The target is a tetratricopeptide repeat protein from Nostocales, possibly a single domain of it: HRSKVSFHMHLDVNILHHPILYCTQAGTAIVAHELQEFEEARRYYQEALAIYIECGDRDEQAITYYNLGMVAQELQEFEESRRNYQQALAIYIECGDRDEQAITYQALGMLAEVEENYAEARVYLQTALEIYVENKDEYREAIARKVLERLPE

The starting design is a 71-residue minibinder: MKKKIKGEITIEKKLTDEQMYRIAKAIVRPLLGGKPFKVIEEEKTDKTKTLKFEDKDGNEVTITFEKEDED

A model of the two together, with the target as the first chain:
């Protein structure tokens, strides 16, 4: 394993509520993702997912599925991306996490837009928009409206 | 009650300040449950960069990038 200049990233987490299961594979995947190393990111996210499934940590499973959806989209693996986003959505619905549901609907809508499935894109984006309006999330509401406006009629 | 969790990740690449900032935010977001957060402290030395994040509920995450010498 060759190195020139490397960094060690140290995390000190002081969280008021539930314990957060954090695994090295998830952190490594996020780093690879931000460095646009998508094949490597996918590999580490898959490893993290397996750990979270074994531990029964549904929240981390949903986050990992969502990230795998994004990475698959970057790799132009659209069916894989859709499956992963749908898995994340299913968990967020199960958990009642409305904000995360809307974000995931938006991701599915933008994926459909990339695939030129505009009717599907409009449905997903409208669903996300309705939740953003309900929650008074003005920032994300504006983004969703802008995406909806650019869709072909 | 607050919980303290520590983690360490080795990055075998040279990082710019912008990359460090983006990586730190990407790590922090799931740790804070996707809630809004902001940087409340930022410190830099010759070998380290430290960012401290806080959400509105007072949950905190500190990320330190520490540069190592070549072998």
């Amino acid at each position: 394993h060759r190195s020139k200049v490397s960094f060690h990233m140290h995390l000190d987490v002081n969280i008021l509520h539930h314990p957060i299961l954090y695994c090295t594979q998830a952190g490594t995947a996020i780093v690879a993702h931000e460095l646009q190393e998508f094949e490597e990111a996918r590999r580490y996210y898959q490893e993290a997912l397996a750990i979270y499934i074994e531990c029964g940590d549904r929240d981390e499973q949903a986050i990992t599925y969502y990230n795998l959806g994004m990475v698959a989209q970057e790799l132009q693996e659209f069916e894989e991306s859709r499956r992963n986003y749908q898995q994340a959505l299913a968990i967020y619905i199960e958990c009642g996490d409305r904000d995360e549901q809307a974000i995931t609907y938006q991701a599915l809508g933008m994926l459909a837009e990339v695939e030129e499935n505009y009717a599907e894109a409009r449905v997903y984006l409208q669903t996300a928009l309705e939740i953003y309006v309900e929650n008074k999330d003005e920032y994300r509401e504006a983004i969703a409206r802008k995406v909806l406006e650019r869709l072909p009629e | 009650m607050k919980k303290k969790i520590k983690g360490e990740i080795t990055i075998e690449k040279k990082l710019t300040d912008e990359q460090m900032y983006r990586i730190a935010k990407a790590i922090v977001r799931p740790l804070l449950g996707g809630k809004p957060f902001k940087v409340i402290e930022e410190e830099k030395t010759d070998k380290t960069k430290t960012l401290k994040f806080e959400d509105k509920d007072g949950n905190e995450v500190t990320i330190t990038f520490e540069k190592e010498d070549e072998d």

The site combines an extended segment of the target, Phe7 to Asp12, with a neighboring helical surface. The binder's first and fourth strands pair with that segment through backbone hydrogen bonds, while its first helix lies against target Gly27, Ile30, Val31, Glu34 and Leu35. All structures and binding effects described here are computed, not measured.

Relative to the starting design, the K4R, I5A, V61H mutant is predicted to disfavor complex formation. Beforehand, binder Lys4 only grazes the target, Ile5 forms a backbone hydrogen bond with target Val13, and Val61 rests against that same residue. The mutant cannot be placed reliably, so its contacts offer no explanation, and the starting design is kept.

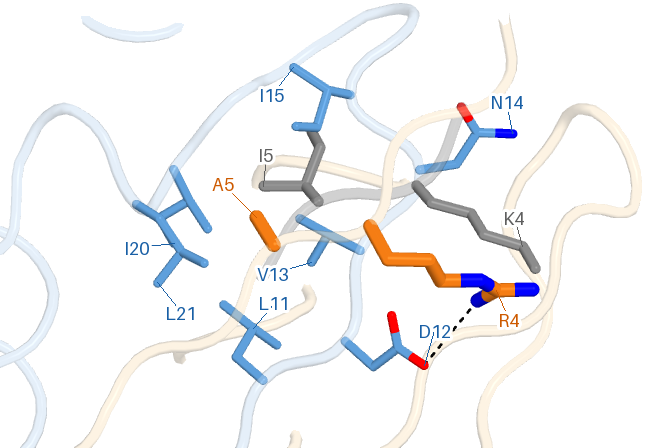
I5A and K4R near target Asp12, Val13 and Asn14, with old side chains gray, new ones orange and target residues blue. Here and below, any dashes link polar atoms that lie close in one sampled model; a bond that most other predictions lack is treated as absent in the text.

E8R, I23V and E68F, when placed in the starting design, shift predicted binding unfavorably. Binder Glu8 and Glu68 both hydrogen-bond to target His8, and Ile23 sits among target Met9, Val31, Glu34 and Leu35. Changing these polar partners while shortening a hydrophobic side chain could cost binding, but no dependable pose emerges to test that idea. The set is dropped.

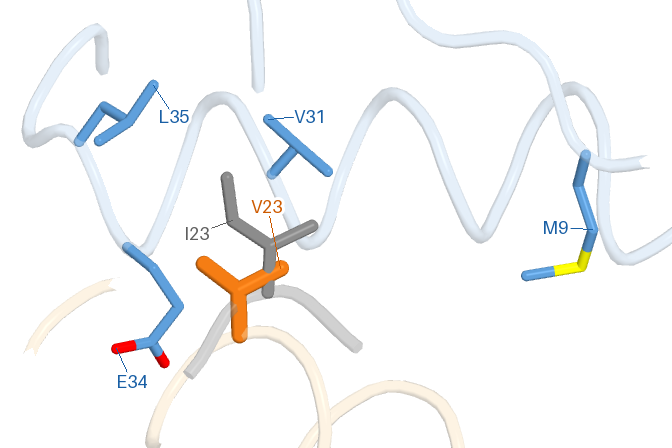
I23V beside target Met9, Val31, Glu34 and Leu35.

The I5K, I27F, E68L mutant looks about even with the starting design in the predictions. Binder Phe27 retains the isoleucine's contacts with target Met9, Leu11, Gly27 and Ile30 and adds Tyr22 and Val31. Lys5 reaches target Pro19, while Leu68 keeps its backbone pairing but gives up the hydrogen bond to target His8. Gains and losses may cancel, and none of the replacements is retained.

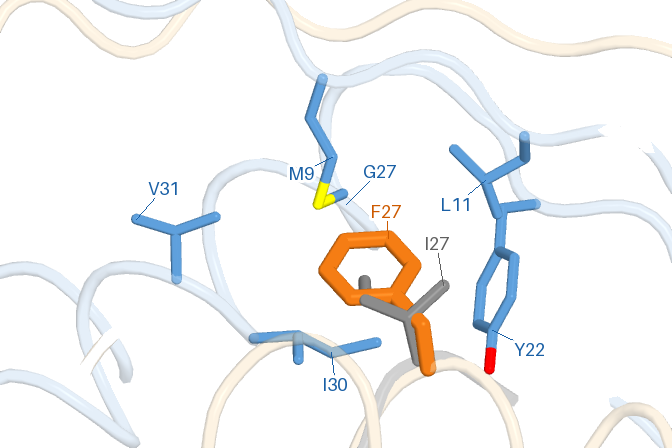
I27F among target Met9, Leu11, Tyr22, Gly27, Ile30 and Val31.

Relative to the starting design, K4R, I5A and P30L together are predicted to favor complex formation. The binder shifts on the target. Helix position 30, where proline made little contact, now sets a leucine against target Ile30, Tyr52, Glu60 and Ile63. Binder Arg4 forms a salt bridge with target Asp12, Ala5 meets Leu16 and Ile20, and the unchanged Arg29 pairs with target Glu100.

Leucine offers more hydrophobic surface than proline and suits a helix better. Because K4R and I5A also appear in the first mutant, P30L is a plausible contributor, although it is not tested alone. This becomes the best design so far.

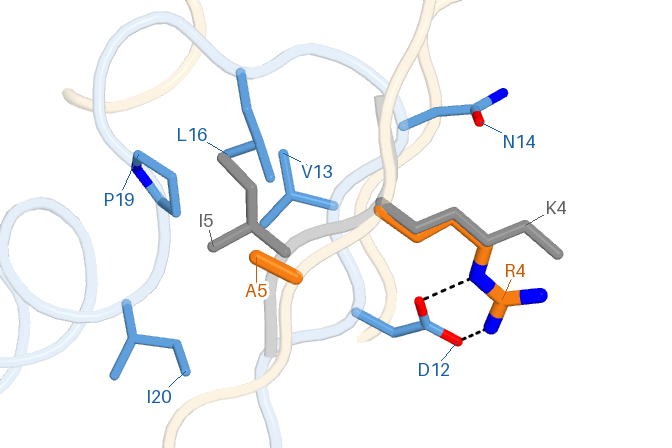
I5A and K4R near target Asp12, Val13, Leu16 and Ile20, with the two designs superimposed.

F65I, when placed in the best design so far, shifts predicted binding sharply for the worse. Binder Phe65, on the fourth strand, lies against target Met9, and with isoleucine the complex has no trustworthy arrangement. Both side chains are hydrophobic, which suggests that the ring's size or flat shape matters, either at the interface or within the binder's fold. Phenylalanine stays.

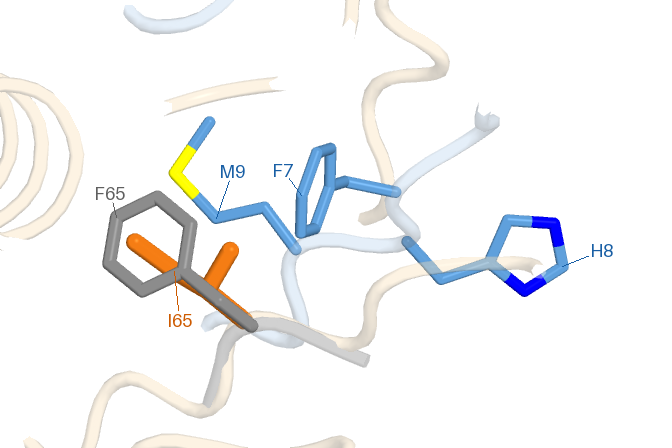
F65I beside target Phe7, His8 and Met9, with the two designs superimposed.

The A26K mutant looks like an improvement in predicted binding. Alanine at this binder helix position touches target Ile30. Lysine preserves that contact and adds a salt bridge to target Glu34, probably because its hydrocarbon stem can cover the isoleucine while its amine reaches the acid. The gain belongs to this single replacement, which joins the best design so far.

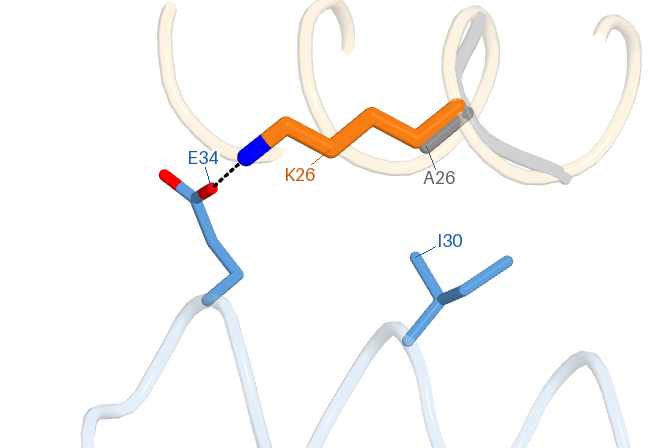
A26K with target Ile30 and Glu34.

Relative to the best design so far, the L15Y, L31Q, K35G mutant is expected to disfavor complex formation strongly. Binder Leu15 contacts target Phe7 and Leu31 contacts target Cys23, whereas Lys35 has no regular partner. The mutant's position is unresolved. Adding polar groups at nonpolar contacts is a possible cause, as is a more flexible loop, and the set is discarded.

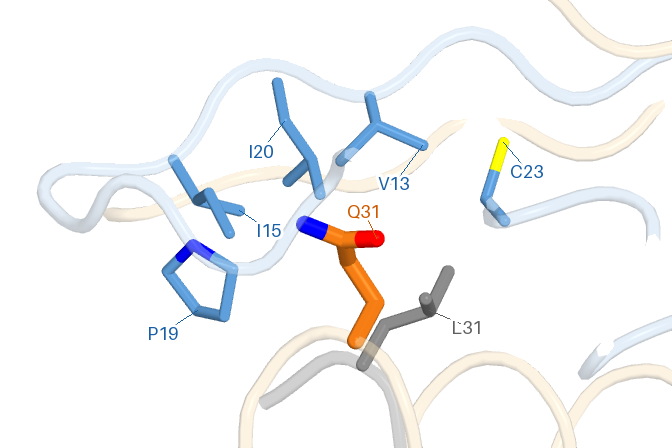
L31Q near target Val13, Ile20 and Cys23, with the two designs superimposed.

I27M, when placed in the best design so far, moves predicted binding in the unfavorable direction. Methionine keeps the contacts of binder Ile27 with target Met9, Gly27 and Ile30 and adds Leu11 and Tyr22, while binder Lys2, Ala5 and Lys6 lose contacts elsewhere. The local contacts do not explain the decline, though the flexible methionine may cost more to hold in place. Isoleucine is retained.

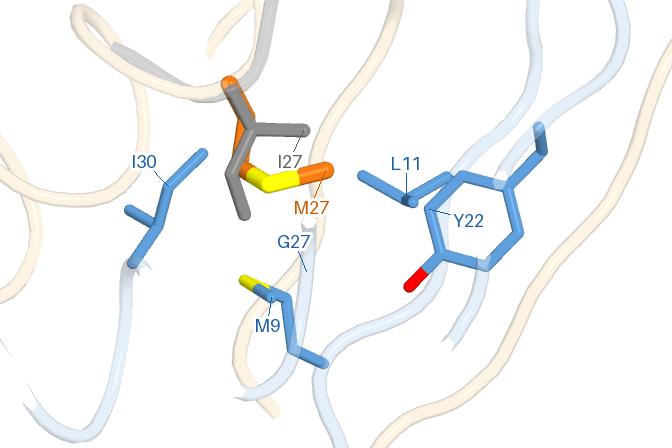
I27M among target Met9, Leu11, Tyr22, Gly27 and Ile30.

The I9L, I27T, L30F mutant looks like a large step backward in the predictions. On the binder's first strand, Leu9 keeps the backbone pairing with target Met9 but loses the isoleucine's contacts with Thr24 and Thr28. Binder Thr27 gives up target Met9, Gly27 and Ile30 and touches only Tyr22, while Phe30 exchanges target Glu60 for Tyr45. Poorer filling of the hydrophobic center is a likely cause, though no one replacement can be singled out. None is kept.

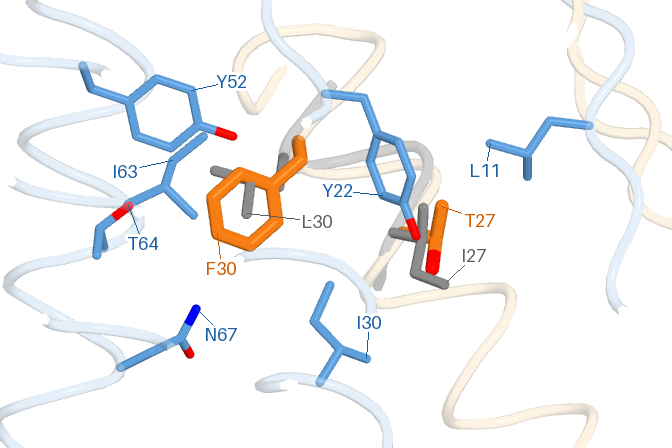
L30F and I27T near target Leu11, Tyr22, Ile30, Tyr52 and Ile63.

Relative to the best design so far, K35L is predicted to disfavor complex formation. Neither lysine nor leucine at this binder loop position touches the target consistently. Contacts lapse elsewhere, including that of binder Ile9 with target Thr24, but no direct interaction accounts for the result. Lys35 remains.

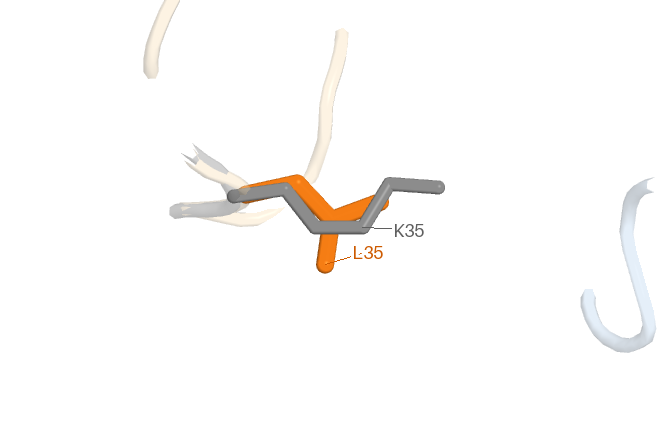
K35L in the superimposed designs, with no target residue close enough to be drawn.

K13I, E60L and T62R, when placed in the best design so far, shift computed binding very unfavorably. Binder Lys13 lies against target Leu35 and forms a salt bridge with Glu37, which isoleucine cannot make. Binder Glu60 and Thr62 pair through their backbones with target Asn14 and Asp12. With no credible pose for the mutant, the lost charge pair is only one candidate explanation. The set is rejected.

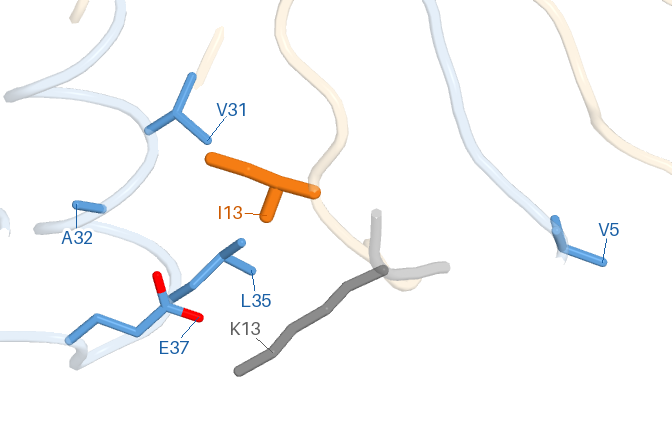
K13I near target Val5, Leu35 and Glu37, with the two designs superimposed.

The E8D, K26V, K35V mutant looks like a major setback for predicted binding. Binder Glu8 contacts target His8 and His10, and aspartate has less reach. Valine at binder position 26 cannot form the salt bridge to target Glu34 that accompanies the earlier gain. The mutant's placement is too uncertain to separate these effects from that of K35V, and the best design so far is unchanged.

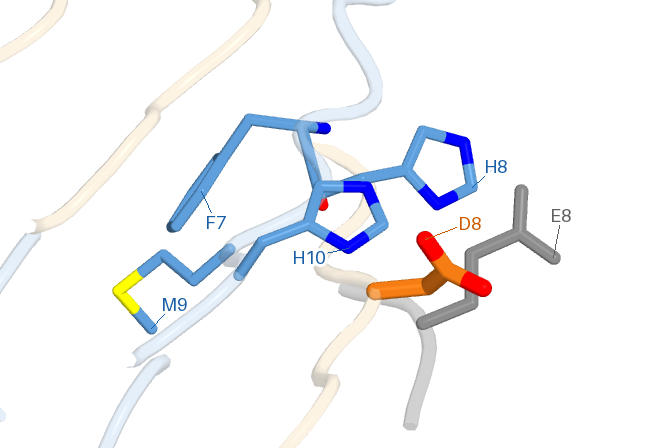
E8D beside target Phe7, His8, Met9 and His10.

Relative to the best design so far, E68R is predicted to leave complex formation essentially unaffected. Binder Glu68 hydrogen-bonds to target His8 and the backbone of Ser6, whereas arginine merely brushes target Lys4. These interactions near the binder's end therefore appear dispensable. The replacement offers no advantage and is not adopted.

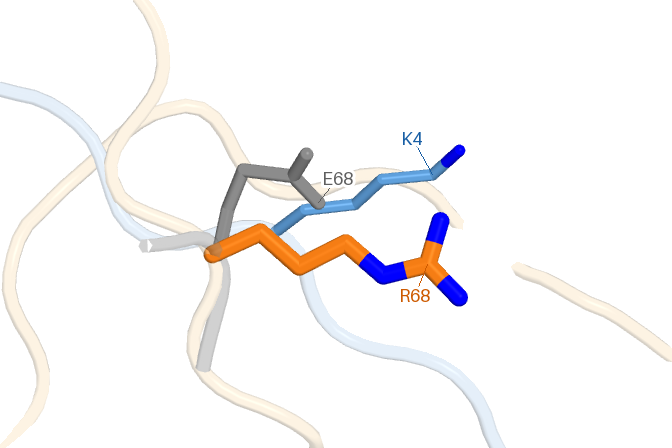
E68R near target Lys4, with the two designs superimposed.

G7P, E8T and V61H, when placed in the best design so far, shift predicted binding favorably. Binder Pro7 keeps the glycine's backbone hydrogen bond to target Leu11 and adds ring contacts with Leu11, Ile20 and Cys23. Thr8, a residue well suited to strands, hydrogen-bonds to target His10 in place of His8. His61 preserves the contact with target Val13 and adds a hydrogen bond to the backbone of Asn14.

A stiffer, better-filled edge to the paired strands could explain the gain. V61H also occurs in the unfavorable first mutant, so credit goes to the combination, which is carried forward whole.

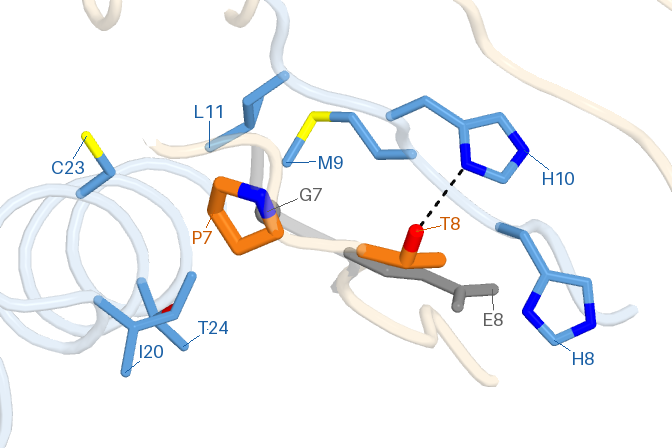
G7P and E8T near target His8, His10, Leu11, Ile20 and Cys23.

The I9F, K13G, H61V mutant looks like a steep decline in the predictions. Binder Phe9 touches the same target residues as isoleucine but loses the backbone pairing with Met9, possibly because its bulk displaces the strand. Gly13 forfeits target Leu35, the Glu37 salt bridge and a backbone bond to Val5, and Val61 loses target Val13 and Asn14. Any of these could contribute, and all three replacements are set aside.

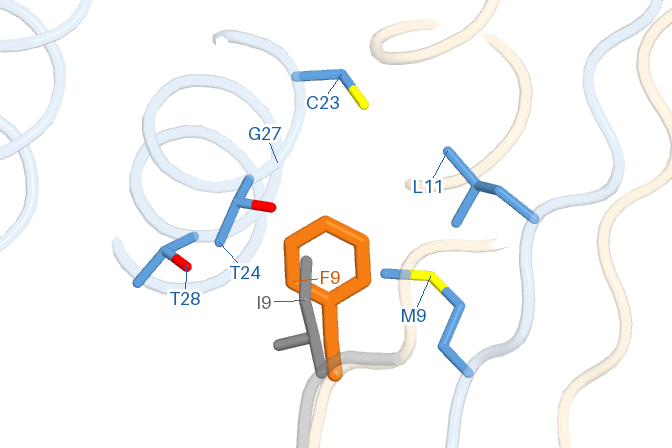
I9F among target Met9, Leu11, Thr24, Gly27 and Thr28.

Relative to the best design so far, K14R leaves predicted complex formation about where it was. Both side chains at this binder loop position are positive and only skim target Val5 and Phe7, consistent with a peripheral role. Lys14 is kept.

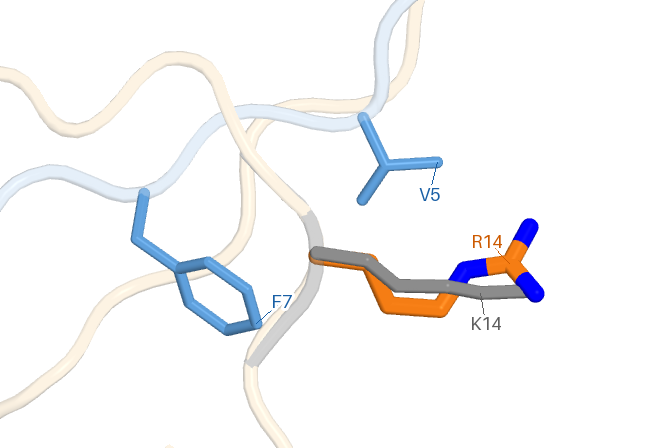
K14R near target Val5 and Phe7.

The best design overall carries K4R, I5A, G7P, E8T, A26K, P30L and V61H. It is predicted to bind far better than the starting design, with a confidently modelled interface: MKKRAKPTITIEKKLTDEQMYRIAKKIVRLLLGGKPFKVIEEEKTDKTKTLKFEDKDGNEHTITFEKEDED

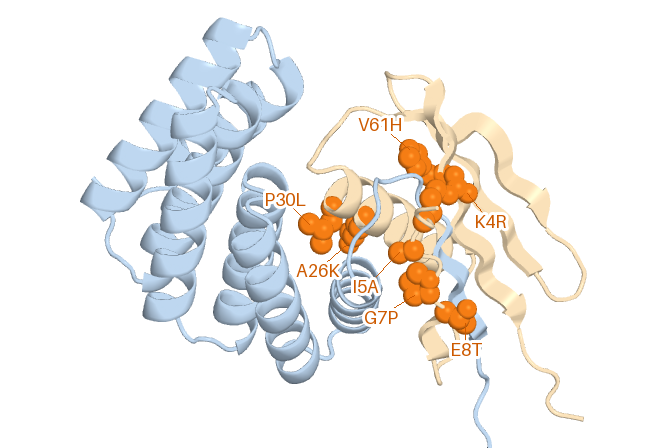
The whole final complex, with the target pale blue, the binder pale orange and side chains that differ from the start as orange spheres.

For this target, the predictions favor a binder that pairs a strand along each side of the target's Phe7 to Asp12 segment and covers the adjacent helical surface with hydrophobic side chains. Binder Ile9, Ile11, Ile27, Ile63 and Phe65 surround target Met9, with Ile23 against target Val31 and Leu30 reaching target Ile30 and Ile63. Single replacements support phenylalanine over isoleucine at binder position 65 and isoleucine over methionine at 27. Pro7, Thr8 and His61 are favored as a group along the strands.

At the rim, the predictions favor long, positive side chains facing target acids: binder Lys26 at Glu34 has the most direct support, alongside Arg4 at Asp12, Lys13 at Glu37 and Arg29 at Glu100. Binder positions 14 and 68 tolerate arginine. The predictions argue against combinations that put polar residues at hydrophobic contacts or remove the charge at binder position 13 or 26, and against leucine at binder position 35, even though that position makes no lasting contact with the target.